# Editing a nanobody against an Hcp family effector

A tyrosine sits on a β-strand of our target, an Hcp family type VI secretion system effector, offering a binder both an aromatic ring and a hydroxyl. Around it lie other strand residues and loops bearing charged side chains.

The target sequence: MSMPTYLTIIGEKQKLITGGCSSLESIGNNYQLGREDQILVESFDQHFGRPQGAQSGHRIHGPFTITKMLDKSTPLLFEAWRTGETLSLCTLDWYRVSPGGFQEHYFTMVYKDALITDIHISMPRWRDPAVAHITPLETVTFTYRTIASTHETCGTMGSDYWDEGTSA

The starting nanobody (VHH): EVQLVESGGGLVQPGGSLRLSCAASGRTFEILYFGWFRQAPGQEREFVALINPSGLRTDYSDSAKGRFTISRDNAKNTVYLQMNSLKPEDTGVYFCAASRHLDRGFRYWGQGTQVTVSS

In silico complex, binder last:
């Protein structure tokens, strides 16, 4: 069974941008006790590739994209986008249900020196029965200078740099 | 990896005050939960106080409520425990602890600082 993913963002100017963003004041009945300072991530997407047909082409990084509810971080993410604020650290924490029914942090993605490249906010027509159950969502797209992933239980790691697909 | 170094312990009279400090290094301080625990000789380590990354949530043990205050200074990468109205029962070794998550308790621990409350 899938568990939510949580995102923490540190900006060079604003510092802990996600502070309090999942508190009761911020997201109401969706608040996450013990996760108040992290964005509750509704979905995550990222793709990496190499040009097709190339025998040894350079690596091509893509941005990562999340969807989230409107919360306390929403105006701060707008400010970060508006000013081009470098996000010195973005950490994604993945959870799963362990065999004993306990929430287990098993995977981490860390991005350094990220930038917000796009923010899309939408609310479906609430009077339309087909979509009335869909809450307003904010979709945020980030680029980054470095990426690292860790499987916390197994201890495996991988990392790379975005810069022109060149390995450090 | 997080490294924690406590300081500020010592001998104090009942009713006195002490401020413990915990200097943290190794990982971004701003994403960590911090806590204080204490252990008297022959007893199990017990929870004293906890502070979340933003500082918006603090929790205290029943014995600490109203007398102790946990705080954090992100600019100095330091966590504090202000202890007022100290009692002989507060004697013990005080440990700073940190973790990115509290799902299974605290992961990183300092070596502790001795607090002795004696008349």
């Amino acid at each position: 069974m899938s568990m939510p993913t949580y995102l923490t963002i540190i900006g060079e100017k604003q510092k802990l941008i996600t502070g309090g963003c999942s508190s009761l004041e911020s997201i109401g009945n969706n608040y996450q006790l013990g996760r108040e300072d992290q964005i509750l991530v509704e979905s995550f997407d990222q793709h990496f590739g190499r040009p097709q047909g190339a025998q040894s082409g350079h690596r091509i990084h893509g941005p990562f994209t999340i969807t989230k509810m409107l919360d306390k971080s929403t105006p701060l993410l707008f400010e970060a986008w508006r000013t081009g604020e470098t996000l010195s650290l973005c950490t994604l924490d993945w959870y799963r249900v362990s065999p004993g029914g306990f929430q287990e942090h098993y995977f981490t993605m860390v991005y350094k020196d990220a930038l917000i490249t796009d923010i899309h906010i939408s609310m479906p027509r609430w009077r339309d029965p087909a979509v009335a159950h869909i809450t307003p969502l904010e979709t945020v797209t980030f680029t980054y200078r470095t990426i690292a992933s860790t499987h916390e239980t197994c201890g495996t790691m991988g990392s790379d740099y975005w810069d022109e697909g060149t390995s450090a | 990896e997080v490294q924690l170094v406590e300081s500020g312990g010592g001998l104090v009279q009942p009713g006195g005050s002490l401020r413990l400090s915990c200097a943290a290094s190794g990982r971004t301080f701003e994403i960590l939960y911090f806590g204080w625990f204490r252990q008297a000789p022959g007893q199990e380590r017990e929870f004293v106080a906890l502070i979340n990354p933003s500082g918006l949530r603090t929790d205290y043990s029943d014995s600490a409520k109203g007398r102790f205050t946990i705080s954090r200074d992100n600019a100095k990468n330091t966590v504090y425990l202000q202890m007022n109205s100290l009692k002989p029962e507060d004697t013990g070794v005080y440990f700073c602890a940190a973790s990115r998550h509290l799902d299974r308790g605290f992961r990183y621990w300092g070596q502790g600082t001795q607090v002795t409350v004696s008349s």

The structures are models, and computation, not experiment, decides whether an edit strengthens, weakens or maintains predicted binding. Numbering runs sequentially along each chain, without an antibody scheme. Each mutant is made from and compared with the working design, the best so far.

## N52L

What does leucine do in place of asparagine in CDR2? N52L ranks higher and becomes the working design. The asparagine only grazes target D37, whereas leucine rests against both E36 and D37. Even acidic residues have carbon surface to cover, which may be why a nonpolar neighbor suits them.

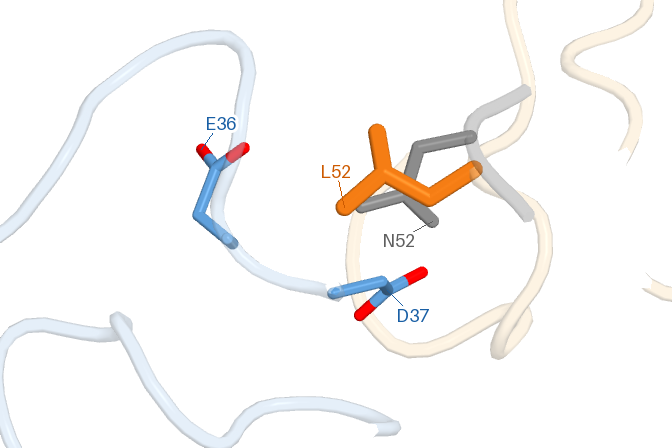
N52L beside target E36 and D37, with the old side chain gray, the new one orange and target residues blue. The close-ups each come from a single predicted structure, whose polar contacts are dashed; the text counts only contacts that most of the models share.

## T28Y and I31A

What if CDR1 grows at one position and shrinks at another? T28Y with I31A outperforms the working design by a wide margin in silico, and both edits are kept.

Threonine only brushes target L89, while tyrosine spreads across I10, S88 and L89. Alanine keeps isoleucine's contact with target I10 but gives up T8 and L89. A broad ring plausibly suits this largely nonpolar patch of strands, though this mutant cannot divide the credit.

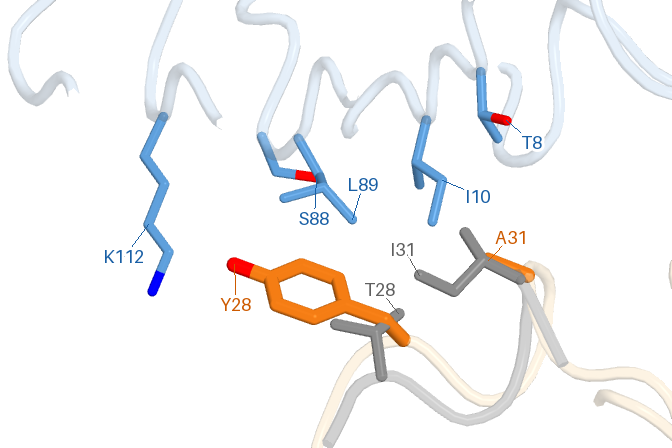
T28Y and I31A with target T8, I10, S88, L89 and K112.

## L102N

How does a polar side chain fare at position 102 in CDR3? L102N ranks lower and is set aside. Leucine has no lasting target contact, and asparagine adds a hydrogen bond to the backbone of target G34. But binder H101 trades its hydrogen bond to target H105 for one to D93, and binder R27 comes near the similarly positive target K112. These shifts may outweigh the new bond.

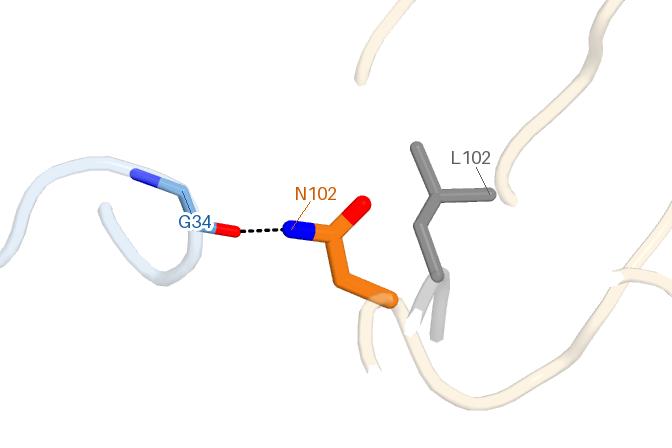
L102N near target G34.

## R27W and L102N

And if L102N comes with R27W in CDR1? The pair ranks about level with the working design, which stays unchanged.

Arginine only skims target S88, whereas tryptophan lies against L89. Binder N102 meets target R35 and hydrogen-bonds to G34 and Y95, while binder Y33 loses its bond to G34. Since L102N alone ranks lower, tryptophan seems to offset its cost, perhaps by adding nonpolar contact and removing a positive charge near target K112.

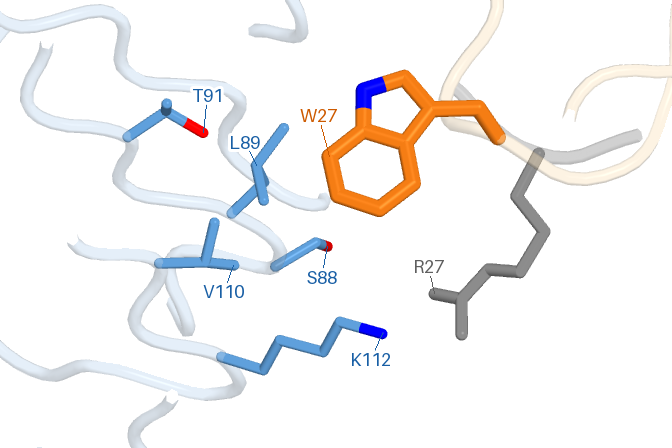
R27W among target S88, L89, T91, V110 and K112.

## Y33G and L102N

What about pairing L102N with Y33G in CDR1? This mutant ranks far lower and is dropped. It cannot be placed reliably on the target, so its contacts are unknown. Glycine removes the side chain that hydrogen-bonds to the backbone of target G34, and it may also loosen the binder's loop.

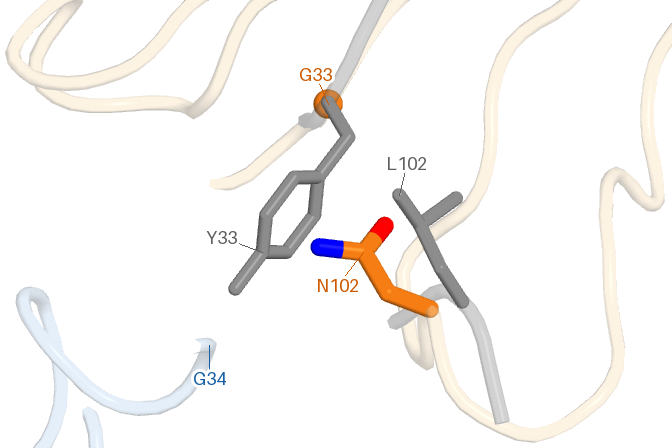
Y33G and L102N with target G34.

## L52S and P53R

How does CDR2 respond to serine and arginine side by side? L52S with P53R underperforms in silico, and neither edit is kept. Serine gives up leucine's contact with target E36 and hardly reaches D37. Arginine lies against target D37 and Q38, and its backbone hydrogen-bonds to D37. These additions may not repay the loss of leucine's bulk or proline's rigidity.

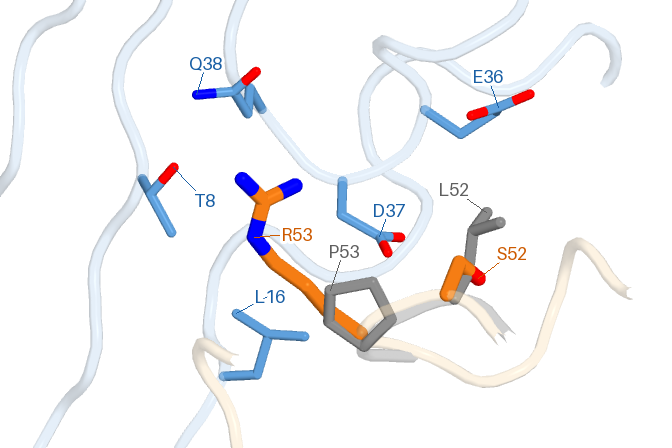
L52S and P53R with target T8, L16, E36, D37 and Q38.

## Y28T and L52S

What happens with small hydroxyl side chains in both CDR1 and CDR2? Y28T with L52S ranks lower, so the working design stands. Threonine retains target L89 but loses I10 and S88. Serine again lets go of target E36, and binder R57 loses its salt bridge to that residue. Reduced coverage of both patches is a likely cause.

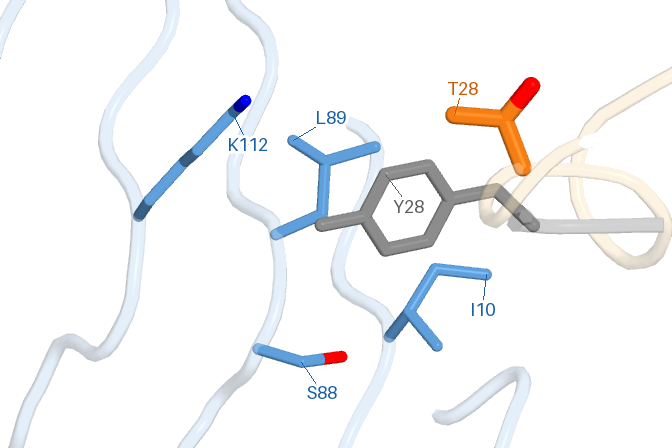
Y28T with target I10, S88, L89 and K112.

## L102N and G105D

What comes of combining L102N with G105D, also in CDR3? The mutant ranks higher, and both edits carry forward.

Neither original residue has a steady target contact. Now binder N102 hydrogen-bonds to target Y95, and binder D105 just reaches target H105. Binder Y33 switches its hydrogen bond from target G34 to Q38, among other shifts. Because L102N alone ranks lower, G105D appears to make the difference in this pairing. Its faint contact explains little, so it may act through loop shape.

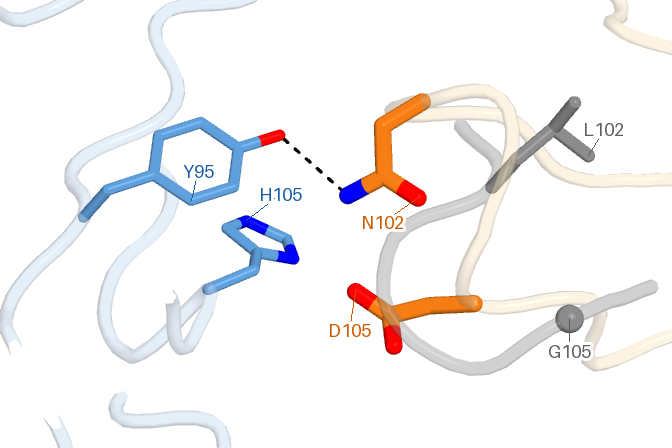
L102N and G105D beside target Y95 and H105.

## R27W

What does R27W do as a single edit on this background? It outperforms the working design in silico and is adopted. Arginine has no stable target partner here, while tryptophan covers target L89 and V110, nonpolar strand residues that probably suit its large ring. In CDR3, binder H101 gains a hydrogen bond to target Y95 as N102 loses its own.

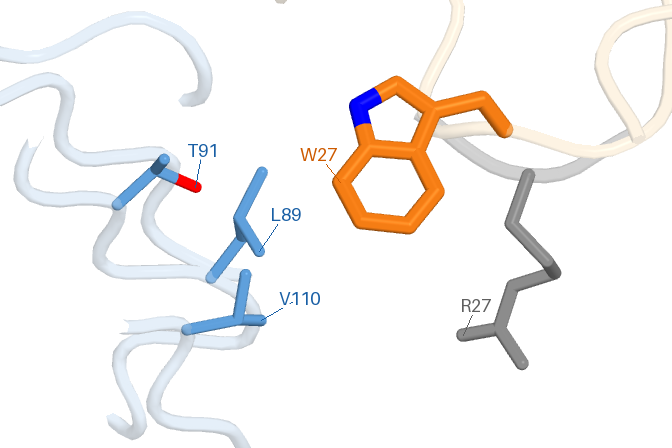
R27W with target L89, T91 and V110.

## E30V

How does valine compare with glutamate at position 30 in CDR1? E30V ranks lower and is left behind. Glutamate lightly touches target I10, K15 and L16, and valine settles against I10. Binder Y28 gains target I10 but loses S88. The contacts give no clear explanation, though removing a negative charge near target K15 could matter.

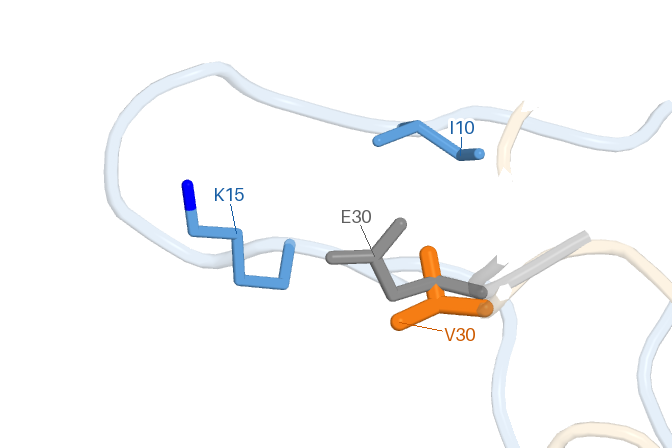
E30V near target I10 and K15.

## P53L and D103Y

What follows from larger side chains in CDR2 and CDR3? P53L with D103Y underperforms heavily in silico and is discarded.

Leucine keeps proline's contact with target D37, adds a backbone hydrogen bond to it and reaches L16. Tyrosine leans on target G34, which aspartate only brushes. Elsewhere, however, binder W27, L52 and S54 lose contact with target V110, D37 and G19, respectively. The added bulk may disturb the wider fit, but neither edit can be singled out.

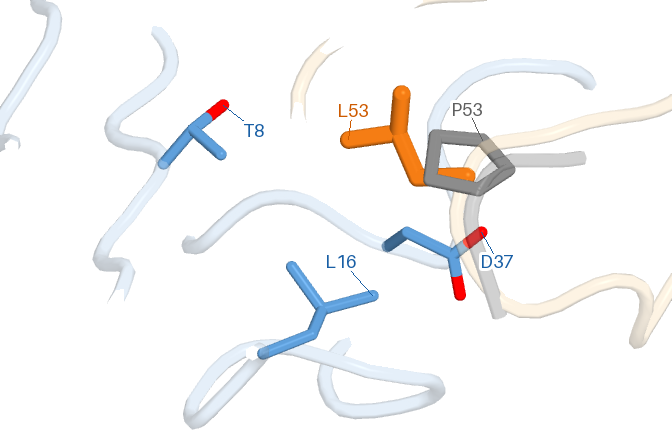
P53L with target T8, L16 and D37.

## Y33W

Does a larger ring at position 33 in CDR1 change anything? Y33W ranks about the same, and tyrosine stays. Tryptophan rests against target Q38, where tyrosine now makes only glancing contact with G34 and Q38. The extra surface brings no evident gain in predicted binding.

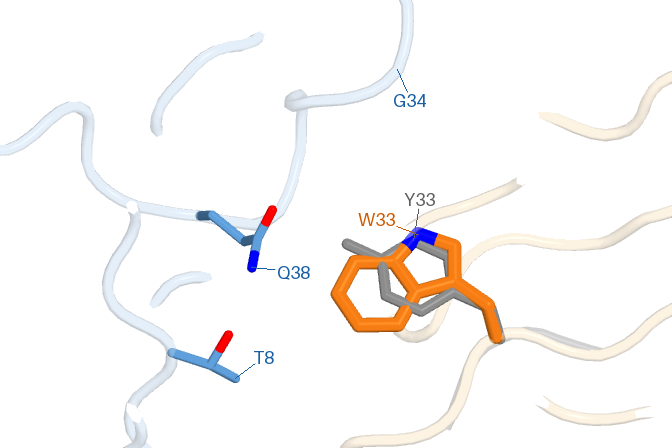
Y33W with target T8, G34 and Q38.

## A31G and R100Y

How do A31G in CDR1 and R100Y in CDR3 fare together? They rank far lower, and neither is retained. Glycine nearly loses alanine's contact with target I10. Arginine sits at the fringe of target D93 and V110, while tyrosine finds no steady partner. Binder W27 also slips off target V110, and binder Y28 off K112. A looser CDR1, the loss of positive charge near target D93, or both could be responsible.

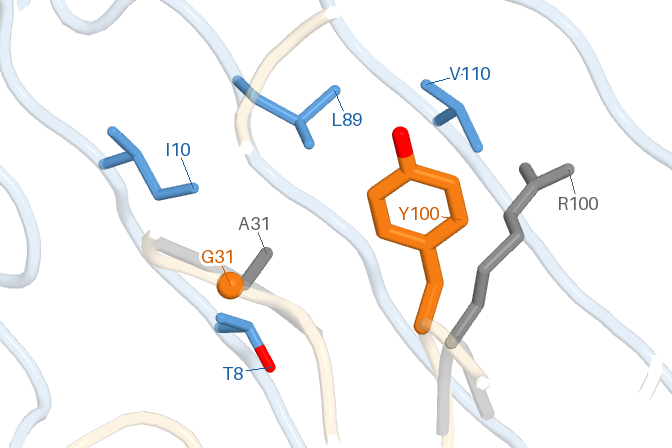
A31G and R100Y with target T8, I10, L89 and V110.

## S54A and R57K

What do the chemically modest CDR2 edits S54A and R57K do? The mutant ranks far below the working design and is not kept.

In the working design, S54 touches target G19 and hydrogen-bonds to D37 through both backbone and side chain. Binder R57 lies along target L33 and forms a salt bridge with E36. The mutant yields no trustworthy arrangement for comparison. Alanine lacks the hydroxyl, and lysine keeps the charge without arginine's flat, hydrogen-bonding tip, so either edit might weaken the predicted hold.

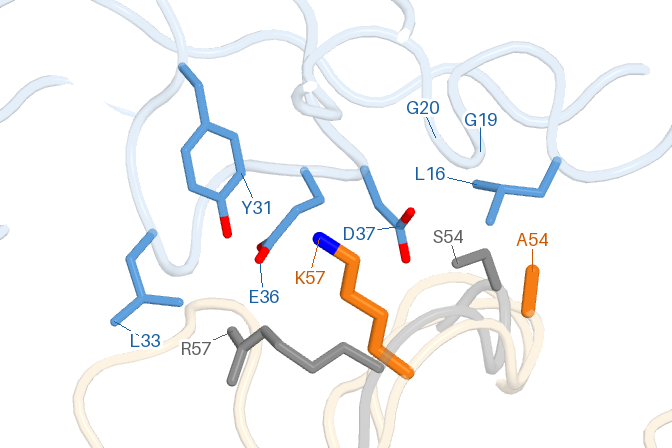
S54A and R57K laid onto the earlier design's pose, with target residues including G19, L33, E36 and D37.

## S54D

And aspartate alone at position 54? S54D sharply underperforms in silico, so serine remains. Again the modelled complex is too uncertain to read. Serine's hydroxyl can donate a hydrogen bond to target D37, whereas a charged aspartate cannot and would probably repel it. Loss of that donor fits both the alanine and aspartate mutants.

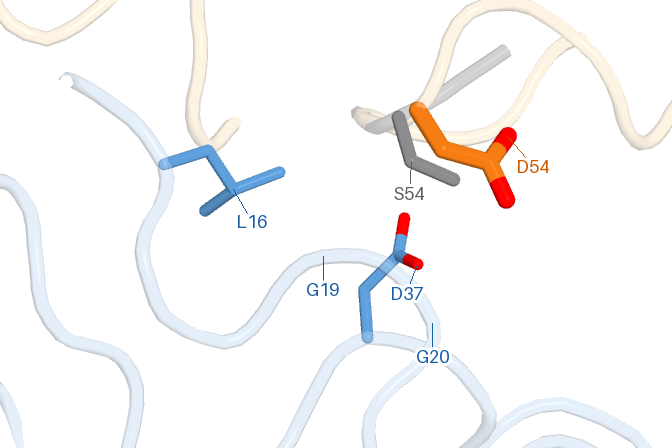
S54D laid onto the earlier design's pose, with target L16, G19, G20 and D37.

## The final design and what the target wants

The best design overall is the one formed when R27W is adopted. It carries R27W, T28Y, I31A, N52L, L102N and G105D, ranks far higher than the start and has a confidently predicted interface.

Its sequence: EVQLVESGGGLVQPGGSLRLSCAASGWYFEALYFGWFRQAPGQEREFVALILPSGLRTDYSDSAKGRFTISRDNAKNTVYLQMNSLKPEDTGVYFCAASRHNDRDFRYWGQGTQVTVSS

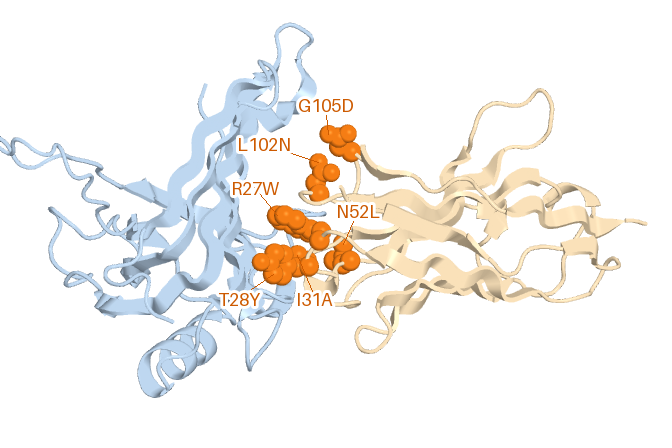
The whole final complex, with the target pale blue, the binder pale orange and side chains that differ from the start as orange spheres.

On the target's strands, the predictions favor large aromatic side chains from CDR1: W27 over target L89 and V110, and Y28 over target S88, L89 and K112. The small binder A31 rests against target I10. At binder position 33, tyrosine and tryptophan do about equally well.

At the target's acidic E36 and D37, they favor nonpolar cover from binder L52 and P53, a small hydrogen-bond donor at 54 and arginine at 57. In CDR3, binder H101 engages target R35, D93, Y95 and H105, binder R104 hydrogen-bonds to the backbone of target L33, and binder R107 pairs with target H105 and E152. These CDR3 positions are never edited, so their support is structural only. Binder N102 is favored in company with D105, but not alone.

The predictions argue against a negative charge at binder position 54 and valine at 30. Less certainly, since the edits come in pairs, they disfavor glycine at 31 or 33, serine at 52, bulky replacements for P53, and tyrosine at 100 or 103. An added contact is best judged by what happens across the rest of the interface.